The target is an NlpE N-terminal domain-containing protein from Chitinophaga.

Target sequence: MHMKPFSLLLIAGAALAVSCQQSGTTTDHTSDSTLTQGDTATTASTSPLATGLQCFTQVVGKDTAFLHLEAANDSISGQLEYHRYEKDSNKGDIKGSLQGNIITVQYHFMSEGMMSTRQEVFKLDGERLYAGLPASFDEQGAPVFEKDPANIKFDTTPFVKVPCP

Starting minibinder sequence: SEEELEELIEELREEMKELVKEYAELFDEIAENGAGIAEQQEINSIYEAIMAVRPAVKKAKRALAAAQ

A model of the two together, with the target as the first chain:
């Protein structure tokens, strides 16, 4: 029994004036990595992603998302941005791996003046990526995905490949 | 005040539980019947609301610890 004009504005109205004072300062972990081995690749999987920077966008009604993705073998890095209509945007870095056609990353982003982390899953199908829906949430509200990727439910609106800006 | 912060934390935890329940109901409906644009927007919206409660709880807890 519930009225559901789903009121996402309620959280913003918490009116907590005390802000997080910790901005991430500085000492980013920059690794100098210039090791380029030749063309001797041990291919443990078919990689349907081209190497280098690729960009994708998703539009669901008035919500948009942008994904800037770099693939190197099975390693995935990049940036992800979510712009939900009439809600605060979030953006940040992703890092993870490709296994088969499943990309699993950790998304590190700023939210409410604090660094947050969550898992994101994508299914690659041609030049499209489909975001996975978590099946549940733990006690801290972190998303929990089905262990077997074949059981993961995915969004039906893809992230579509676009030219990188 | 400490009392207001403790009350806020509890309200946020209750909101988390309600959002998780709403998510689960819609997730099950989508699993059964599929999703159009509206259902996809709604479940993503609930998901982002859950994700926003997490740092809000963390902030309130930090503020409570600082007020002690």
């Amino acid at each position: 029994m519930h009225m559901k004009p789903f009121s996402l504005l309620l959280i913003a109205g918490a009116a907590l004036a005390v802000s997080c004072q910790q901005s991430g300062t500085t000492t980013d972990h920059t690794s100098d990595s210039t090791l380029t081995q030749g063309d001797t690749a041990t291919t443990a999987s078919t990689s349907p992603l081209a190497t280098g920077l690729q960009c994708f966008t998703q539009v669901v009604g008035k919500d948009t998302a942008f994904l800037h993705l770099e693939a190197a073998n099975d390693s995935i890095s990049g940036q992800l941005e979510y712009h939900r209509y009439e809600k605060d945007s979030n953006k940040g870095d992703i890092k993870g791996s490709l296994q088969g056609n499943i990309i699993t990353v950790q998304y590190h982003f700023m939210s409410e003046g604090m660094m947050s982390t969550r898992q994101e899953v994508f299914k690659l199908d041609g030049e499209r990526l489909y975001a996975g829906l978590p099946a549940s949430f733990d006690e801290q509200g972190a998303p929990v995905f089905e262990k077997d990727p074949a059981n993961i439910k995915f969004d039906t609106t893809p992230f579509v490949k676009v030219p990188c800006p | 005040s400490e009392e207001e912060l403790e009350e806020l934390i509890e309200e946020l935890r209750e909101e988390m539980k309600e959002l998780v329940k709403e998510y689960a109901e819609l997730f099950d409906e989508i699993a059964e019947n599929g999703a159009g644009i509206a259902e996809q927007q709604e479940i993503n919206s609930i998901y982002e609301a859950i994700m926003a409660v997490r740092p809000a709880v963390k902030k309130a807890k930090r503020a409570l610890a600082a007020a002690q």

All structures and binding outcomes here are computed predictions, and none has been measured.

## Step 1: positions 15 and 54

The starting binder receives p.Glu15Met/p.Arg54Tyr. Its Glu15 grazes target Ile11, while its Arg54 lies along target Gln140, Gly141 and Ala142 and hydrogen-bonds to the backbone of Thr117 and Gln140. With these mutations in place, the binder is predicted to underperform the start by a wide margin.

Tyr54 covers the same patch but makes neither hydrogen bond, and Met15 has no lasting contact. The likely cost is the guanidinium group, which is well suited to backbone carbonyls. The start remains the current lead.

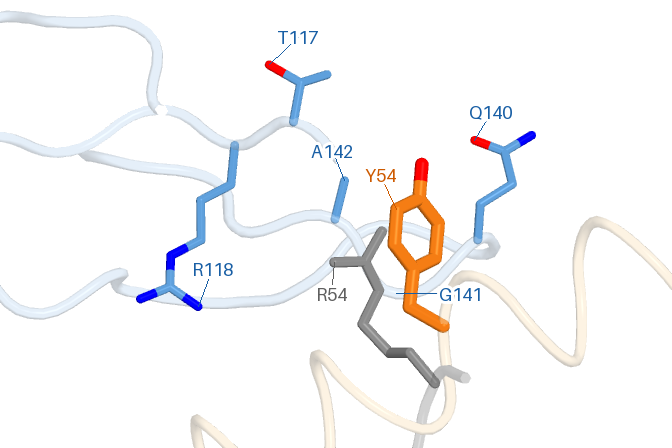
The p.Arg54Tyr site, with the old side chain gray, the new one orange, and target Thr117, Arg118 and Gln140 to Ala142 blue. In every panel, a dashed line is a polar contact in that particular model; some don't hold up in repeat predictions, and the text doesn't count them.

## Step 2: positions 16, 27, 59 and 62

In p.Met16Thr/p.Phe27Trp/p.Lys59Tyr/p.Arg62Trp, every replaced residue meets the target: Met16 at Gly141, Phe27 at Leu133, Ala135 and Lys153, Lys59 through a salt bridge to Glu112, and Arg62 at Met114. The mutations leave the modelled hold much looser than the current lead's.

The binder shifts. Trp27 keeps its patch and adds target Pro134, but Thr16 and Trp62 disengage, and Tyr59 trades the salt bridge for contact with target Met114. Several losses probably add up.

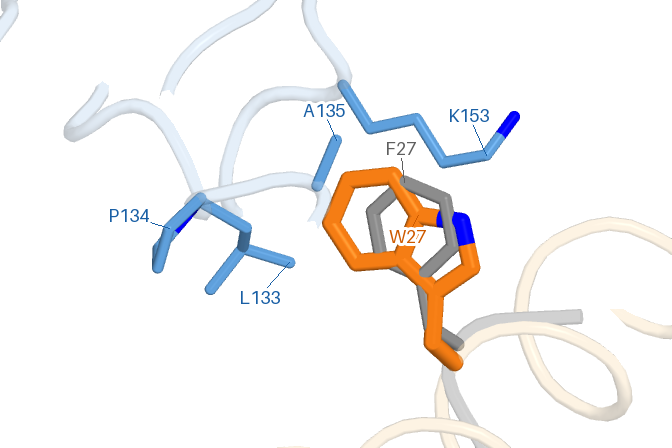
The p.Phe27Trp site with target Leu133, Pro134, Ala135 and Lys153.

## Step 3: positions 15 and 48

The pair p.Glu15Asn/p.Glu48Ser removes two binder acids. Glu15 only brushes target Ile11, whereas Glu48 forms salt bridges with target Arg84 and Arg118. What the pair does, basically, is reduce predicted binding.

Ser48 scarcely reaches Arg84, and Asn15 has no steady partner. A short, neutral side chain seems a poor substitute for a carboxylate beside these arginines.

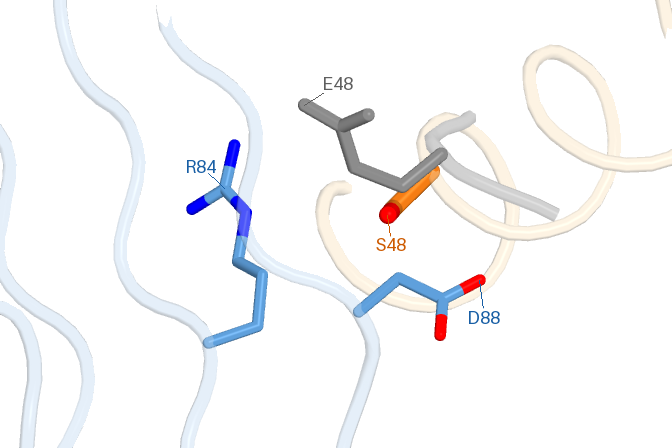
The p.Glu48Ser site with target Arg84 and Asp88.

## Step 4: positions 18, 19 and 23

The mutations p.Glu18Asp/p.Leu19Glu/p.Tyr23Phe fall in the binder's first helix. Glu18 has no stable contact, Leu19 skims target Phe6, and Tyr23 rests against target Pro134 and Phe137, hydrogen-bonding to the Pro134 backbone. With these in place, the binder is expected to fall far short of the current lead.

No reliable bound arrangement emerges, so contacts cannot explain the result. Losing the Tyr23 hydroxyl and replacing a leucine with a charge are both plausible causes.

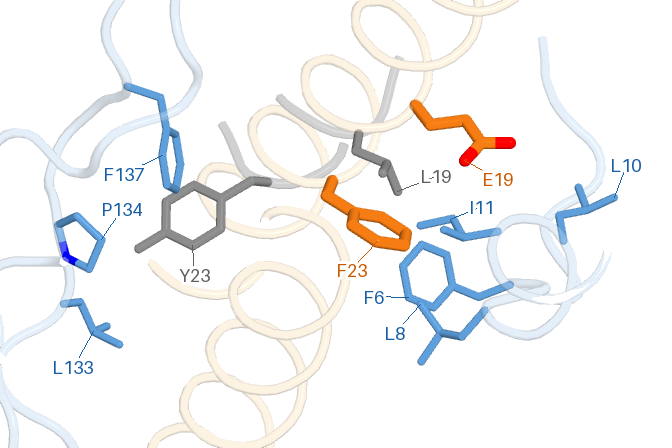
The p.Leu19Glu/p.Tyr23Phe sites with target Phe6, Leu133, Pro134 and Phe137.

## Step 5: positions 38 and 47

The second helix takes p.Ala38Glu/p.Tyr47Phe. Ala38 has no regular partner, while Tyr47 sits among target Arg118, Pro134, Phe137 and Pro143 and hydrogen-bonds to Arg118. The mutations leave the predicted hold tighter, and this variant becomes the current lead.

Phe47 keeps the same neighbours without the hydrogen bond, and Glu38 stays unengaged. This largely nonpolar pocket may prefer a ring with no hydroxyl to desolvate, though the two mutations are not tested apart.

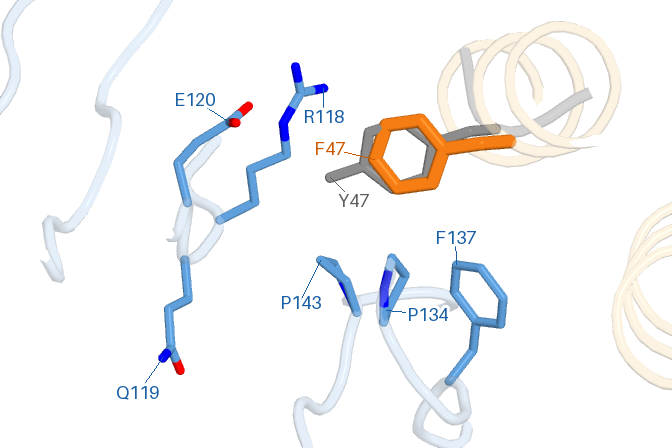
The p.Tyr47Phe site with target Arg118, Pro134, Phe137 and Pro143.

## Step 6: positions 30 and 35

The pair p.Ile30Trp/p.Ala35Ser alters the first helix and the connecting loop, where neither old residue steadily touches the target. Its basic effect is to reduce computed binding.

Trp30 reaches target Leu133, Lys153 and Phe154, and Ser35 brushes target Thr156. However, the binder moves, and its Lys59 leaves target Met114. Making room for the indole may disturb the fit elsewhere.

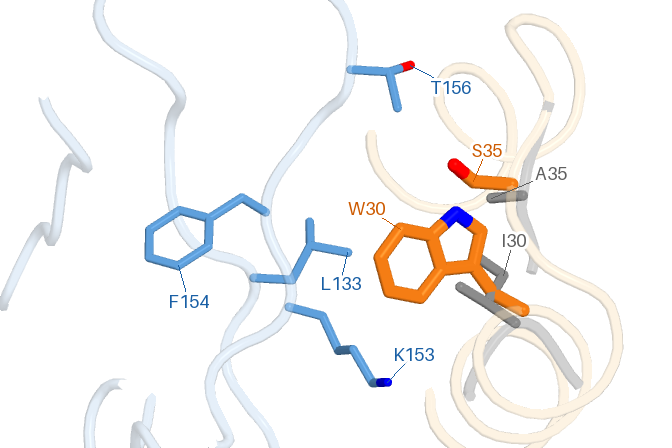
The p.Ile30Trp/p.Ala35Ser sites with target Leu133, Lys153, Phe154 and Thr156.

## Step 7: positions 23, 31, 32 and 40

Before p.Tyr23Trp/p.Ala31Val/p.Glu32Asp/p.Gln40Lys, Tyr23 engages target Pro134 and Phe137, Ala31 touches target Lys153, Glu32 is free, and Gln40 skims target Leu133 and Phe154 to Thr156. With the mutations in place, the binder roughly matches the current lead in prediction and is not carried forward.

Trp23 preserves the Pro134 backbone bond, Val31 stays on Lys153, and Lys40 gains a salt bridge to target Asp155. The binder shifts, and its Glu48 loses the salt bridge to target Arg84, so gains and losses may cancel.

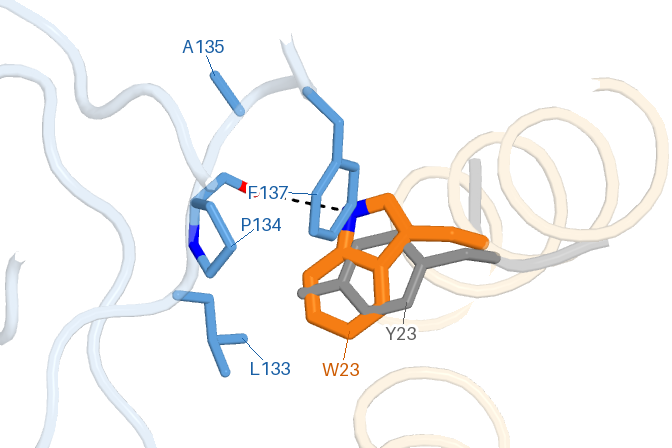
The p.Tyr23Trp site with target Leu133, Pro134, Ala135 and Phe137.

## Step 8: positions 48, 51 and 59

The set p.Glu48Tyr/p.Met51Tyr/p.Lys59His puts rings along the second helix. Glu48 pairs with target Arg84, Met51 nestles against target Arg118, Phe137 and Pro143, and Lys59 meets target Glu112 and Met114. The mutations leave the predicted hold far looser.

The binder cannot be placed with confidence, so its new contacts are unknown. Rigid rings may fit badly where flexible side chains lay, and the charge facing Arg84 is gone.

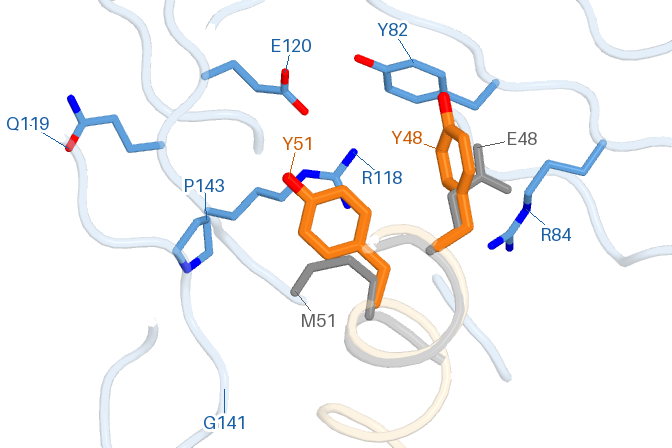
The p.Glu48Tyr/p.Met51Tyr sites with target Tyr82, Arg84, Arg118 and Pro143.

## Step 9: positions 40, 48, 51 and 58

The mutations p.Gln40Lys/p.Glu48Gln/p.Met51Asn/p.Lys58Arg replace the loosely engaged Gln40, the partner of target Arg84, the methionine against target Phe137 and Pro143, and a lysine at target Met114 and Met115. What they do, basically, is reduce modelled binding.

In a shifted pose, Lys40 pairs with target Asp155, Gln48 turns to target Lys87 and Asp88, and Asn51 hydrogen-bonds to target Ser111 and Arg118. Binder Phe47 loses target Arg118 and Pro143. The new polar contacts apparently do not repay the lost central packing and Arg84 salt bridge.

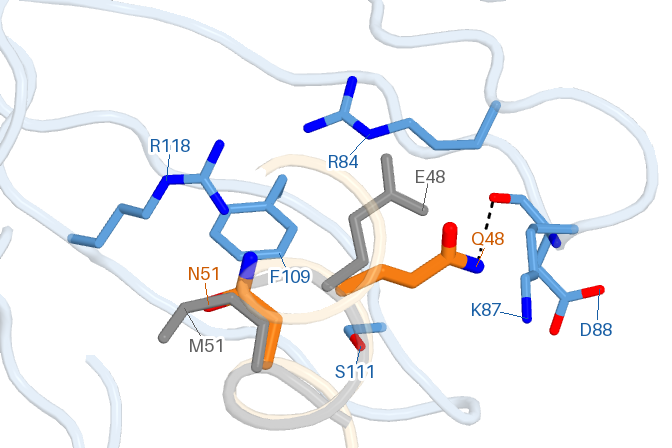
The p.Glu48Gln/p.Met51Asn sites with target Arg84, Lys87, Asp88, Phe109, Ser111 and Arg118.

## Step 10: positions 33, 40 and 54

In p.Asn33His/p.Gln40Arg/p.Arg54Pro, the binder gives up the unengaged Asn33, the lightly touching Gln40, and Arg54, which bonds to the target backbone at Thr117 and Gln140. With these in place, it is predicted to underperform the current lead badly.

The pose changes, and Arg40 pairs with target Asp155, but Pro54 retains only target Gly141. Proline cannot donate the lost hydrogen bonds and probably distorts the helix too.

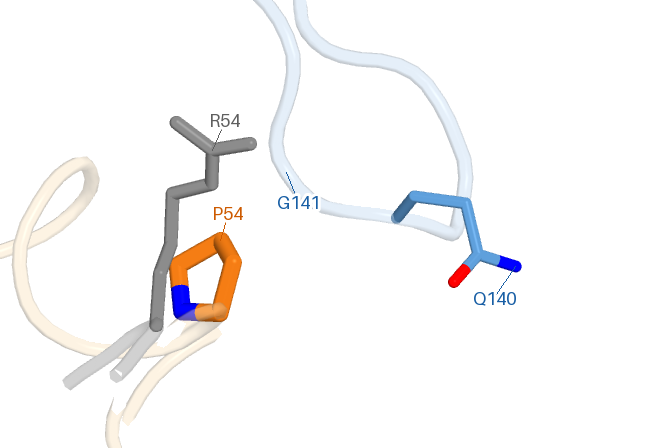
The p.Arg54Pro site with target Gln140 and Gly141.

## Step 11: positions 27, 30 and 44

The set p.Phe27Leu/p.Ile30Met/p.Asn44Glu changes Phe27, which leans on target Ala135 and Lys153, the unengaged Ile30, and Asn44, which hydrogen-bonds to target Asp155. It leaves the computed hold looser than the current lead's.

Leu27 keeps both neighbours and Met30 finds none, while Glu44 brings a negative charge close to Asp155. Repulsion is the likeliest cause. The binder also shifts, and its Lys59 loses contacts with target Glu112 and Met114.

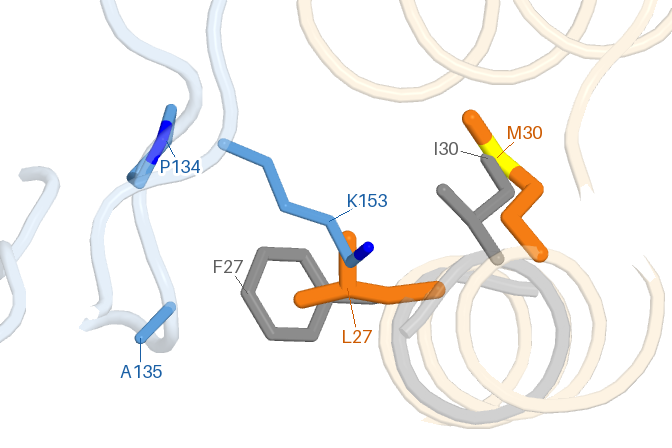
The p.Phe27Leu/p.Ile30Met sites with target Pro134, Ala135 and Lys153.

## Step 12: positions 22 and 44

The pair p.Glu22Met/p.Asn44Arg replaces Glu22, which has no steady partner in the current lead, and Asn44, bonded to target Asp155. What it does, basically, is leave predicted binding about as it was, and the current lead stays.

Arg44 forms a salt bridge with Asp155 as the binder repositions, and Met22 remains free. Exchanging one favourable polar contact for another may yield little by itself.

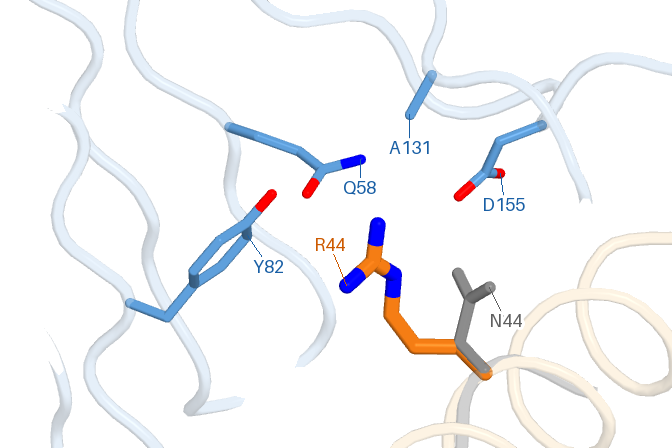
The p.Asn44Arg site with target Gln58, Tyr82, Ala131 and Asp155.

## Step 13: positions 40, 44, 47 and 48

The mutations p.Gln40Tyr/p.Asn44Arg/p.Phe47Trp/p.Glu48Leu cover successive helical turns. Gln40 grazes target Asp155 and its neighbours, Asn44 bonds to it, Phe47 fills the central pocket, and Glu48 pairs with target Arg84. With these in place, the binder is expected to trail the current lead by a long way.

Tyr40 and Arg44 both engage Asp155, but Trp47 loses target Arg118 and Pro143, and Leu48 touches Arg84 without a salt bridge. An oversized ring and the missing charge could each contribute.

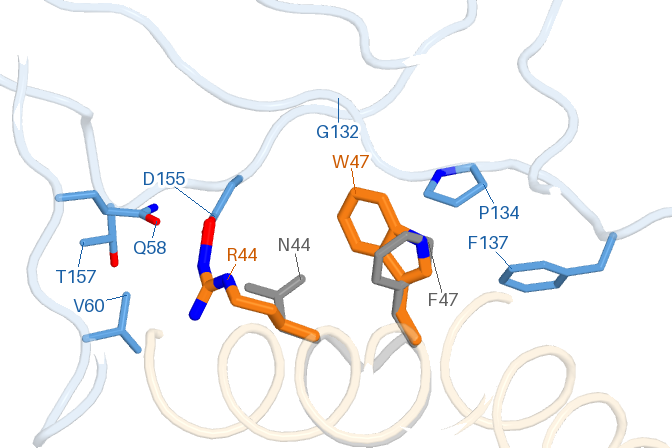
The p.Asn44Arg/p.Phe47Trp sites with target Val60, Pro134, Phe137 and Asp155.

## Step 14: positions 13, 27 and 40

Before p.Arg13Met/p.Phe27Leu/p.Gln40Met, Arg13 has no lasting contact, Phe27 lies against target Ala135 and Lys153, and Gln40 only skims the target around Leu133 and Asp155. The mutations leave the modelled hold tighter, and all three pass into the current lead.

In an adjusted pose, Met40 settles against Leu133 and Asp155, Leu27 keeps Ala135, and Met13 brushes target Glu139. Binder Met16 also gains target Gln140. Better nonpolar contact at position 40 is a plausible reason, though it is not isolated.

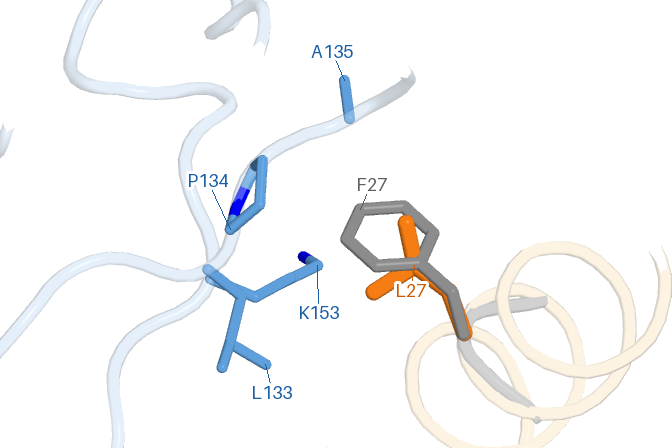
The p.Phe27Leu site with target Leu133, Pro134, Ala135 and Lys153.

## Step 15: positions 38, 44, 45 and 47

The set p.Glu38Tyr/p.Asn44Arg/p.Ser45Trp/p.Phe47Met replaces Glu38, which grazes target Met1, Asn44 at target Asp155, the free Ser45, and the central Phe47. Its basic effect is to reduce predicted binding sharply.

The binder moves, with Arg44 pairing with Asp155, Trp45 reaching target Lys87, and Tyr38 unengaged. Met47 gains target Leu133 but loses Arg118 and Pro143, suggesting that a flexible chain fills this pocket less well than a phenyl ring.

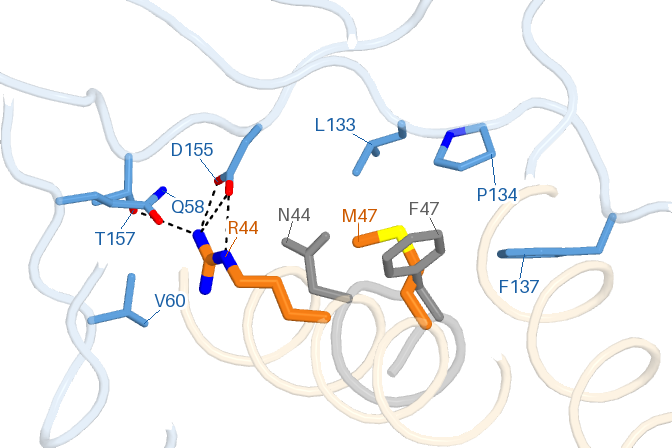
The p.Asn44Arg/p.Phe47Met sites with target Val60, Leu133, Pro134, Phe137 and Asp155.

## Step 16: positions 16, 47 and 50

In p.Met16Ile/p.Phe47Tyr/p.Ile50Leu, the outgoing residues are Met16 on target Gln140 and Gly141, Phe47 in its pocket, and Ile50 on target Phe137. With these mutations in place, the binder is computed to underperform the current lead severely.

Leu50 keeps Phe137, but Ile16 loses Gly141 and Tyr47 misses target Pro143. As the binder shifts, its Met51 leaves Phe137 and Pro143, and its Asn44 loses the bond to target Asp155. Even conservative mutations, taken together, seem able to unsettle this core.

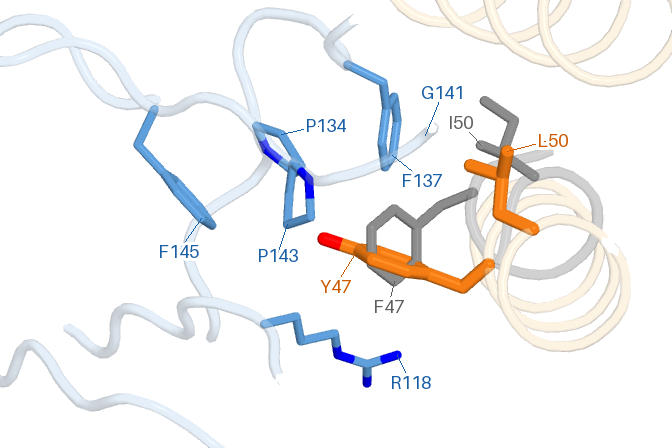
The p.Phe47Tyr/p.Ile50Leu sites with target Arg118, Pro134, Phe137 and Pro143.

## Step 17: positions 26, 31, 44 and 55

Before p.Leu26Val/p.Ala31Ile/p.Asn44Arg/p.Pro55His, Leu26 is unengaged, Ala31 just reaches target Lys153, Asn44 bonds to target Asp155, and Pro55 skims target Ser111, Glu112 and Met114. The mutations leave the predicted hold tighter, making this variant the current lead.

Val26 stays free, while Ile31 rests against Lys153. Arg44 pairs with Asp155, touches target Val60 and hydrogen-bonds to target Thr157. His55 covers the patch that proline skimmed and hydrogen-bonds to Glu112. Removing proline may also steady the helix, since binder Arg54 and Lys58 gain bonds to target Thr117 and Ser116. Arg44 brings no evident gain in step 12, so positions 31 and 55 may matter more.

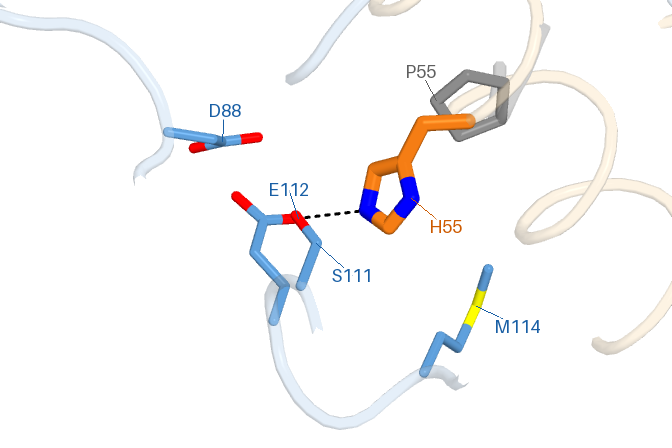
The p.Pro55His site with target Asp88, Ser111, Glu112 and Met114.

## The resulting design

The best design comes from step 17 and also carries the mutations of steps 5 and 14. It is predicted to bind far better than the start, with a confidently modelled interface.

Final sequence: SEEELEELIEELMEEMKELVKEYAEVLDEIIENGAGIEEMQEIRSIFEAIMAVRHAVKKAKRALAAAQ

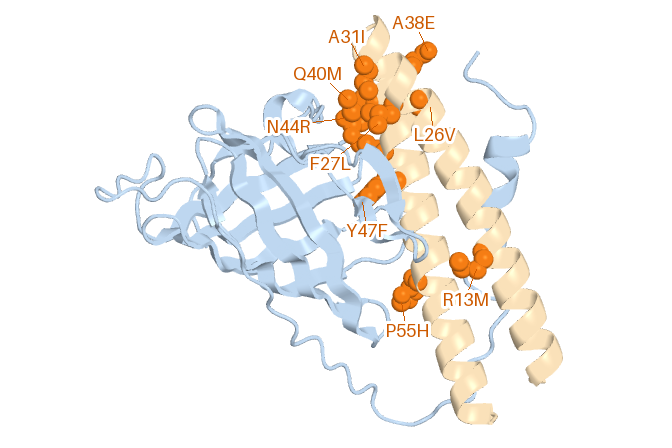
The final complex, with the target pale blue, the binder pale orange, and side chains that differ from the start as orange spheres.

## What the target wants

The predictions favor a nonpolar core over target Pro134, Phe137 and Pro143, built from binder Val20, Tyr23, Phe47, Ile50 and Met51. Phenylalanine appears best at 47, and flexible methionine at 51. Position 23 seems to want an aromatic residue that can donate a hydrogen bond to the Pro134 backbone. At the edges, the favored design uses medium-sized nonpolar residues: Met16, Leu27, Ile31, Met40 and Ile43.

Around that core, the predictions favor matched polar partners. Binder Arg54 bonds to the target backbone at Thr117 and Gln140, and Glu48 pairs with target Arg84. Position 44 suits asparagine or arginine opposite target Asp155. Binder His55, Lys58, Lys59 and Arg62 cover the target's Glu112 and Met114 region.

Designs fare worse in prediction when they replace Arg54, Glu48 or Met51, put an acid at 44, exchange Phe47 for tryptophan, methionine or tyrosine, or add tryptophan at 27, 30, 45 or 62. Every step combines mutations, so these single-position preferences remain inferences. New peripheral contacts look most useful when the central packing and its polar anchors stay intact.